Student: The target is the ribosomal processing cysteine protease Prp from Thermanaerovibrio: MTRVTFFFKGGLIVGFEAVGHSGAAARGEDVVCAAVSTLLQALELGMIQVVGVKNPDFQVDPRKPLRRMVWGQLEGEGWRVLVETVRLSLKSLASSYPKYIVVSEVERNDLSF

The starting binder is a nanobody, numbered sequentially along its chain: QVQLQESGGGLVQAGGSLRLSCAASGYSISNYDMGWYRQAPGKEREFVAAIYYLGITNYADSVKGRFTISRDNAKNTVYLQMNSLKPEDTAVYYCAAQSAYDMGAAYWGQGTQVTVSS

Here is the predicted structure of the unmutated complex.
Amino acid sequence: MTRVTFFFKGGLIVGFEAVGHSGAAARGEDVVCAAVSTLLQALELGMIQVVGVKNPDFQVDPRKPLRRMVWGQLEGEGWRVLVETVRLSLKSLASSYPKYIVVSEVERNDLSF
Amino acid sequence: QVQLQESGGGLVQAGGSLRLSCAASGYSISNYDMGWYRQAPGKEREFVAAIYYLGITNYADSVKGRFTISRDNAKNTVYLQMNSLKPEDTAVYYCAAQSAYDMGAAYWGQGTQVTVSS
């Protein structure tokens, strides 16, 4: 199962973390893993190369596995459209494949920017 | 499957330099997040440095300013330039690759020994 958690601070999404994938995947798991990974890549690419976020806290740990990006508090509307589009797409995917993906939101007042 | 082979380890005096290489075969690493990890005897494997598929680099605090990670996609190889080496840097160094398109697909090398004498 893959768990995608969106981090909130001050009413705004400031980052995400995706954790978990078990070894060899069944046919259904392969489709879900590919979809989750592609949506997260689009979010990362969009933040870095389109929105222009500089020096995000970006971490990958192949041992868990874990993928995390924290972009902090941003101005404007473009980044919000990007984030909400990916978040809603992931929630729709989780609704269709509840055995393979769960999407959560958590307040992270401990994060500093 | 991606296969990783580390090289460039050895014995060096404190203050010296080494350059580690991680040659990949099987697939192109251009869409992989590449990293170096190290493990000293009796310790858990710890993060050293990473170069992500988007070009972002990240370093452990203990190596910032001394180590530099880089990649050459044409040679399908990642490098770790280690300068100002300390005895505390003594460990087996492992290369790791994780696909940007499948976060469950991660690969590890067998490791290369780095020994820094005082």

How does it sit?

Tutor: Every structure and outcome here is a computed prediction, with no lab measurement behind it. The binder's CDR2 lies against the target's Q41 to I48 helix and the strand around F58. In CDR3, M103 reaches target A18 and V19. D33 in CDR1 forms a salt bridge with target R67, while framework Y37 and W108 cover the target's loop at P62 and R63.

Student: What is the net effect of A96→I, at the base of CDR3?

Tutor: A predicted loss in binding. Isoleucine rests more fully on target P62, but binder Y37, Q98 and M103 lose contacts, suggesting that the bulk shifts the surrounding fit.

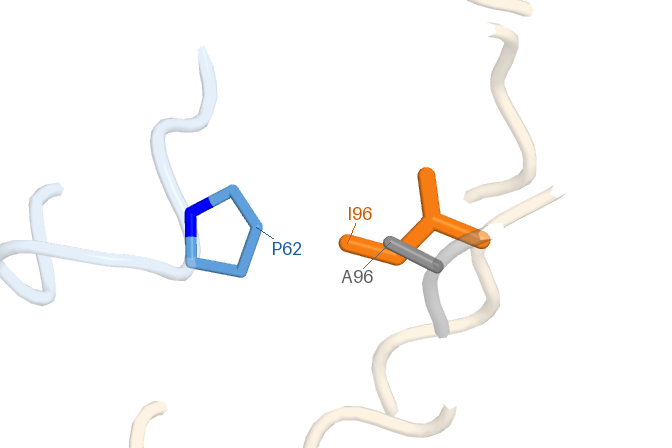
A96→I beside target P62, with the old side chain gray, the new one orange and target residues blue. Each close-up shows one of several predicted models, with close polar atoms joined by dashes; the description keeps to bonds found in a majority of the models.

Student: Does L54→F in CDR2 make a stronger or weaker binder?

Tutor: Neither; predicted binding is about equal. The ring trades leucine's contacts with target E44, L45 and I48 for F58. Binder Y53 picks up target L45, while binder I56 loses packing.

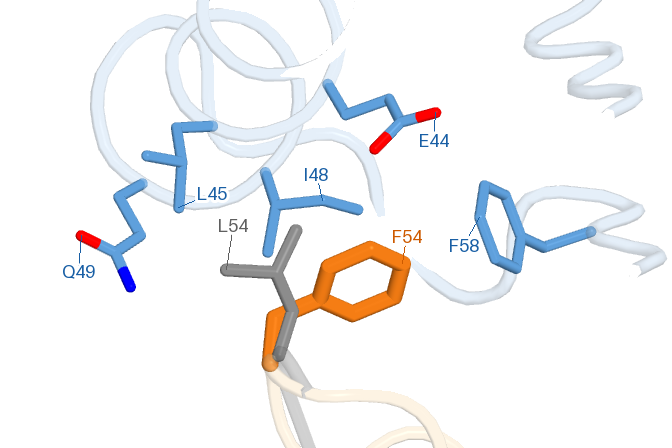
L54→F with target E44, L45, I48 and F58.

Student: Is N58→L + Q98→L, in CDR2 and CDR3, an upgrade?

Tutor: No, a large predicted downgrade. Binder N58 grazes target F58 and Q59, and Q98 rests on target V60 and P62. The candidate cannot be placed reliably, so contacts cannot explain the drop or implicate either leucine.

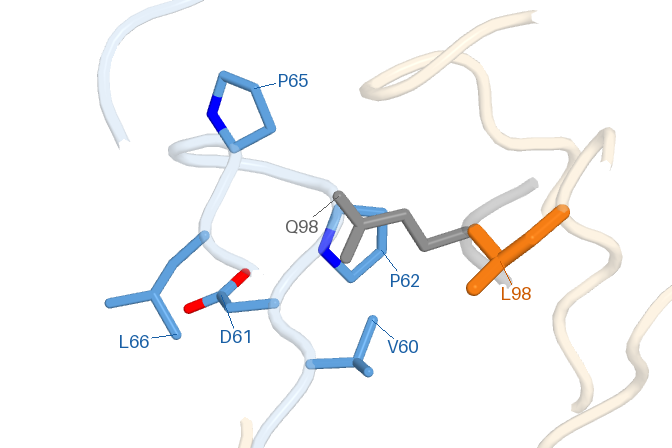
Q98→L with target V60, P62 and L66.

Student: What is the net effect of D102→L + A106→F in CDR3?

Tutor: A computed loss. L102 gains a backbone hydrogen bond to target S37 and packing against R67, and F106 keeps alanine's contact with target P62. However, binder Q98 and Y37 lose packing, which may outweigh those gains.

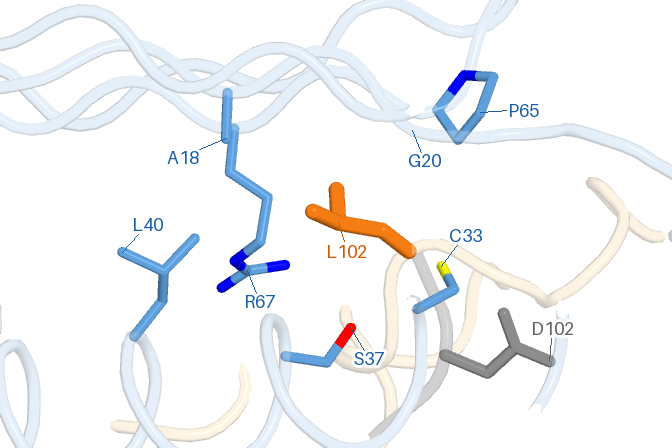
D102→L with target C33, S37 and R67.

Student: Is A100→V + G104→S, also in CDR3, stronger or weaker?

Tutor: Stronger in the prediction, so it replaces the start as the running best. Both old residues only skim the target. Now V100 rests on target Q41, and S104 sits against target H21 and hydrogen-bonds to its backbone. These contacts may anchor the loop, although binder Y101 loses its hydrogen bond to Q41.

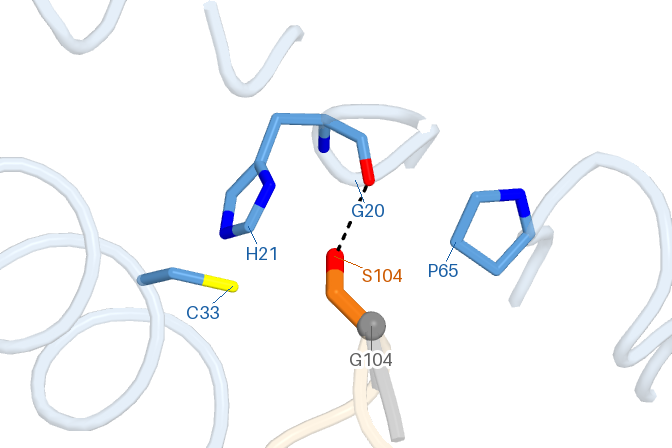
G104→S with target G20, H21, C33 and P65.

Student: Is M103→I an upgrade?

Tutor: No, a steep predicted downgrade. Methionine reaches target A18, V19 and G20. Here the shorter, branched isoleucine keeps the backbone hydrogen bond to target S37 but packs only there, so losing that patch probably matters.

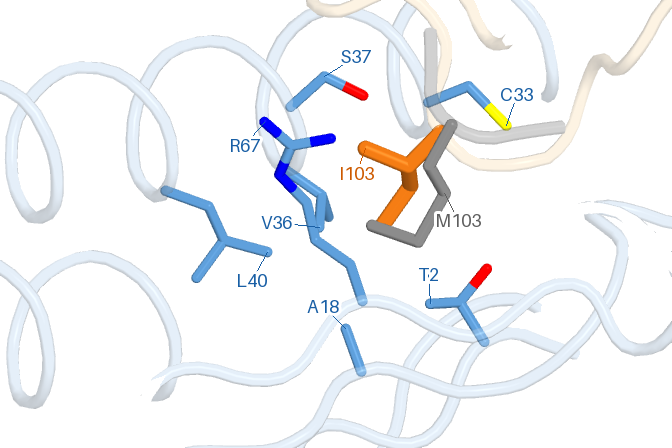
M103→I with target A18, S37 and L40.

Student: What does Y53→D + V100→A do overall?

Tutor: It lowers predicted binding. In CDR2, Y53 lies against target Q41 and F58 and hydrogen-bonds to E44 and the Q41 backbone. Aspartate loses nearly all this and brings negative charge near E44. Alanine also gives up valine's packing on Q41, so either substitution could be responsible.

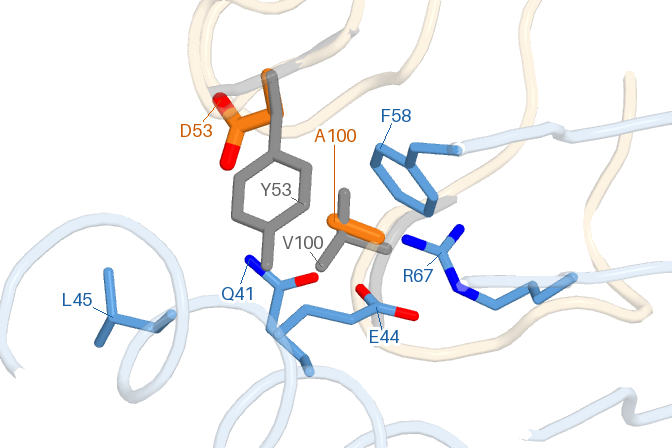
Y53→D + V100→A with target Q41, E44 and F58.

Student: Which describes Y53→I + Y101→W, stronger or weaker?

Tutor: Weaker, as modelled. W101 in CDR3 covers target T38 and Q41 as tyrosine does, whereas I53 loses the hydrogen bonds and only brushes Q41. That points toward position 53 without isolating it.

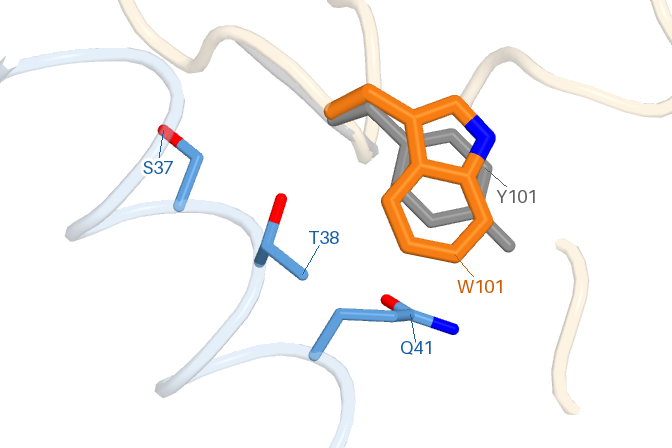
Y101→W with target S37, T38 and Q41.

Student: Is M103→P an upgrade?

Tutor: No, a large computed downgrade. Proline lacks a backbone NH and restricts the loop, which may explain why the hydrogen bond to target S37 and the packing on A18, V19 and G20 vanish. Binder S104 also lets go of target H21.

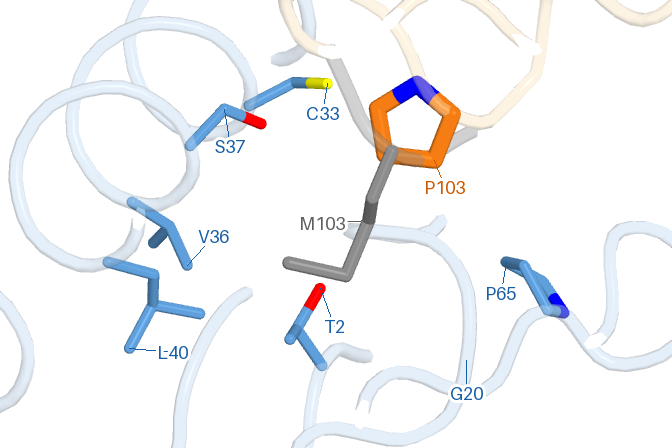
M103→P with target G20, C33, S37 and P65.

Student: What is the net effect of L54→F + D102→E?

Tutor: A large predicted loss. F54 keeps target L45 and I48 and swaps E44 for F58. E102, like aspartate, hardly meets the target, while binder Y37, Q98 and V100 lose packing. Since L54→F alone is neutral in the starting design, suspicion falls on glutamate or the combination.

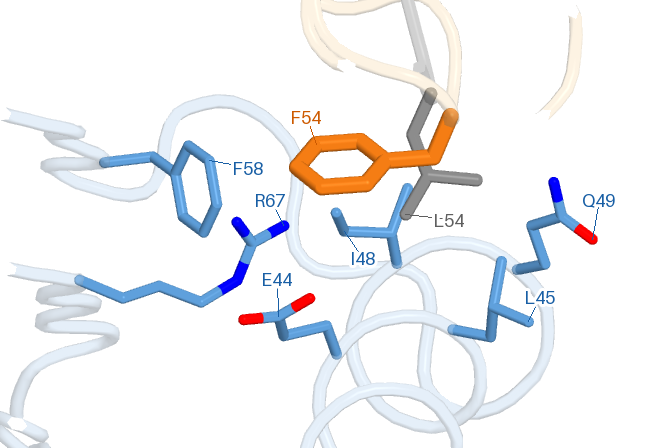
L54→F with target E44, L45, I48 and F58.

Student: Is the reversal S104→G stronger or weaker than the running best?

Tutor: Weaker, by prediction. Glycine loses the packing and hydrogen bond at target H21. With binder V100 unchanged, this candidate shows that serine makes its own contribution.

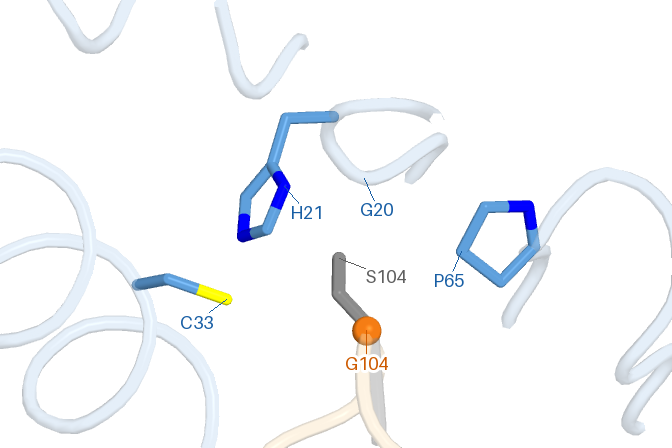
S104→G with target H21, C33 and P65.

Student: Is Y52→H in CDR2 an upgrade?

Tutor: Yes, a predicted upgrade, and the new running best. Tyrosine lies along target F58, Q59 and V60, hydrogen-bonding to the F58 backbone. Histidine stays against F58 but bonds to target E44. The smaller ring may let the binder settle, since its A50, L54 and Q98 gain contacts with target F58, Q49 and L66, respectively.

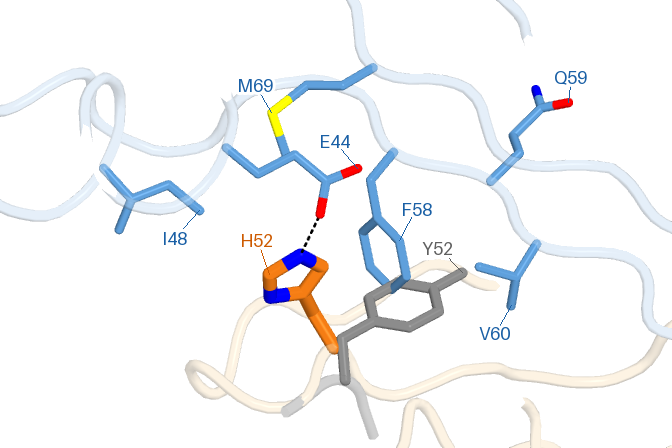
Y52→H with target E44, F58, Q59 and V60.

Student: What does I56→K + T57→Q in CDR2 do overall?

Tutor: Computed binding falls. Lysine keeps isoleucine's contacts with target P56 and F58, adding I48 and a hydrogen bond to the target's K54 backbone. Binder position 57 stays peripheral. The cost may lie elsewhere, as binder D33 loses its salt bridge and S104 a hydrogen bond to target H21.

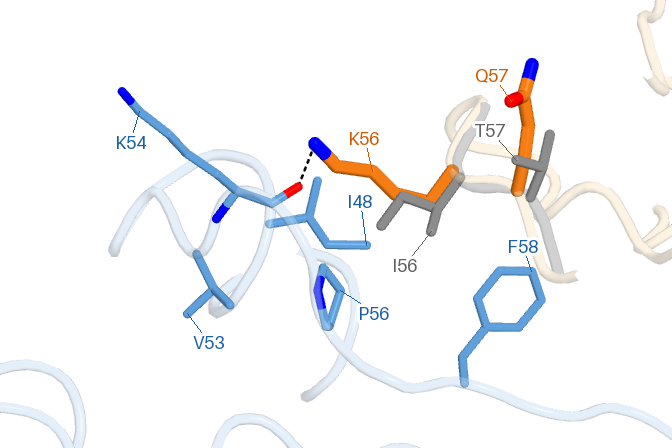
I56→K + T57→Q with target I48, K54, P56 and F58.

Student: Is Y53→W + Y101→T stronger or weaker?

Tutor: Stronger in the prediction, and it becomes the running best. Tyrosine at 53 engages only target Q41 at this stage, while tryptophan spans Q41 and L45 and hydrogen-bonds to E44. Binder H52 also gains packing on target E44 and M69. T101 largely withdraws from target T38 and Q41, so tryptophan seems the likelier contributor, though neither substitution is tried alone.

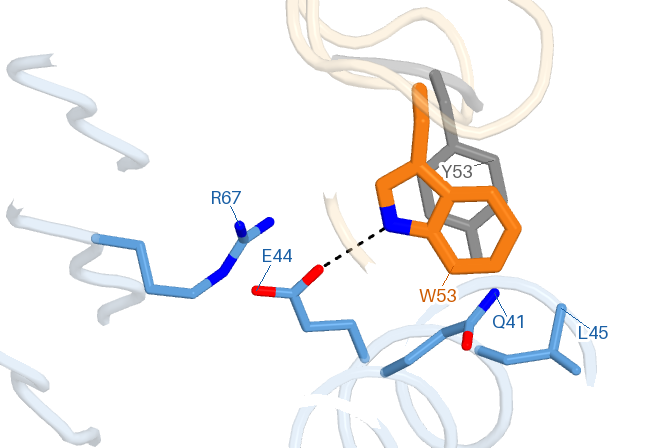
Y53→W with target Q41, E44 and L45.

Student: Is D102→V an upgrade?

Tutor: No, a severe predicted downgrade. Neither residue makes much contact, but binder M103 loses target G20, and S104 loses its hydrogen bond to target H21. Aspartate may support the loop shape that positions them.

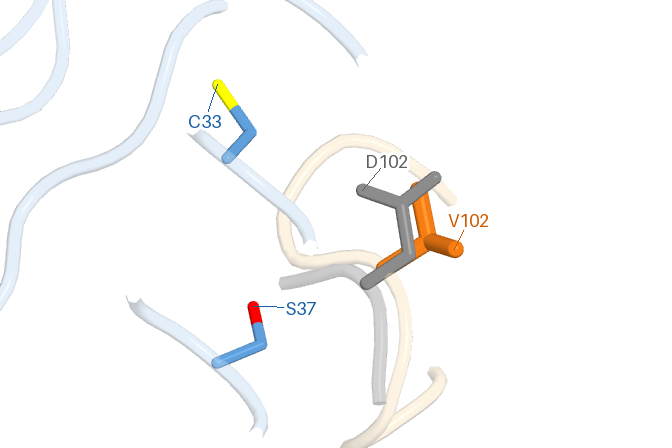
D102→V with target C33 and S37.

Student: What is the net effect of T101→V?

Tutor: Essentially none is predicted, so threonine stays. These similarly shaped residues both just skim target A34, S37, T38 and Q41, suggesting that the hydroxyl matters little.

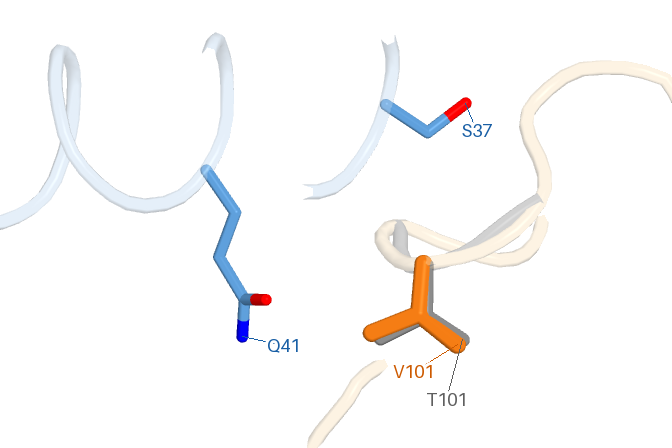
T101→V with target S37 and Q41.

Student: Is A96→I + M103→I stronger or weaker?

Tutor: Neither; expected binding is about the same, and the running best stands. I96 goes beyond alanine's light touch to rest on target V60 and P62. I103 loses target T2 and S37 but keeps A18 and G20 and adds V19, L66 and R67. Each substitution hurts alone in an earlier design. Reaching the A18 patch may explain why I103 is tolerated now, whether through the pairing or the intervening changes.

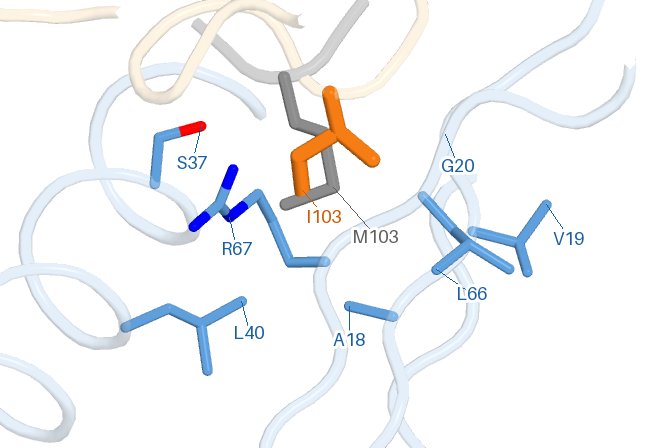
M103→I with target A18, V19, G20, L66 and R67.

Student: Which design is best overall?

Tutor: The one carrying Y52→H + Y53→W + A100→V + Y101→T + G104→S, with a confidently modelled interface and far better predicted binding than the start: QVQLQESGGGLVQAGGSLRLSCAASGYSISNYDMGWYRQAPGKEREFVAAIHWLGITNYADSVKGRFTISRDNAKNTVYLQMNSLKPEDTAVYYCAAQSVTDMSAAYWGQGTQVTVSS

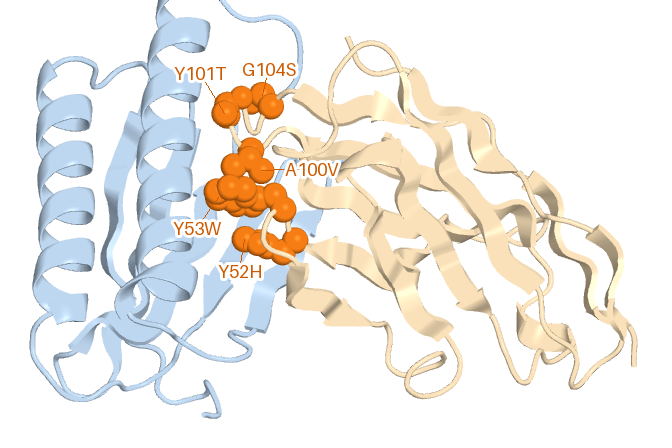
The final complex, with the target pale blue, the binder pale orange and side chains that differ from the start as orange spheres.

Student: What does this target want from a binder?

Tutor: In CDR2, the predictions favor rings that can both pack and hydrogen-bond to target E44, with histidine at 52 and tryptophan at 53. Hydrophobic L54 and I56 beside them cover target L45, I48 and F58.

In CDR3, they favor a hydrophobic side chain at 103 that reaches target A18 and G20, most dependably methionine, and serine at 104 to bond to the target's H21 backbone. Aspartate is preferred at 102 despite its scant contact. V100 rests on target Q41, and binder position 101 accepts threonine or valine.

They also favor keeping binder D33 paired with target R67, Q98 against the target's L66 backbone, and framework Y37, R45 and W108 along target V60 to R63. They disfavor proline at 103, and candidates with aspartate or isoleucine at 53 fare worse, as do several that gain a local contact while loosening others.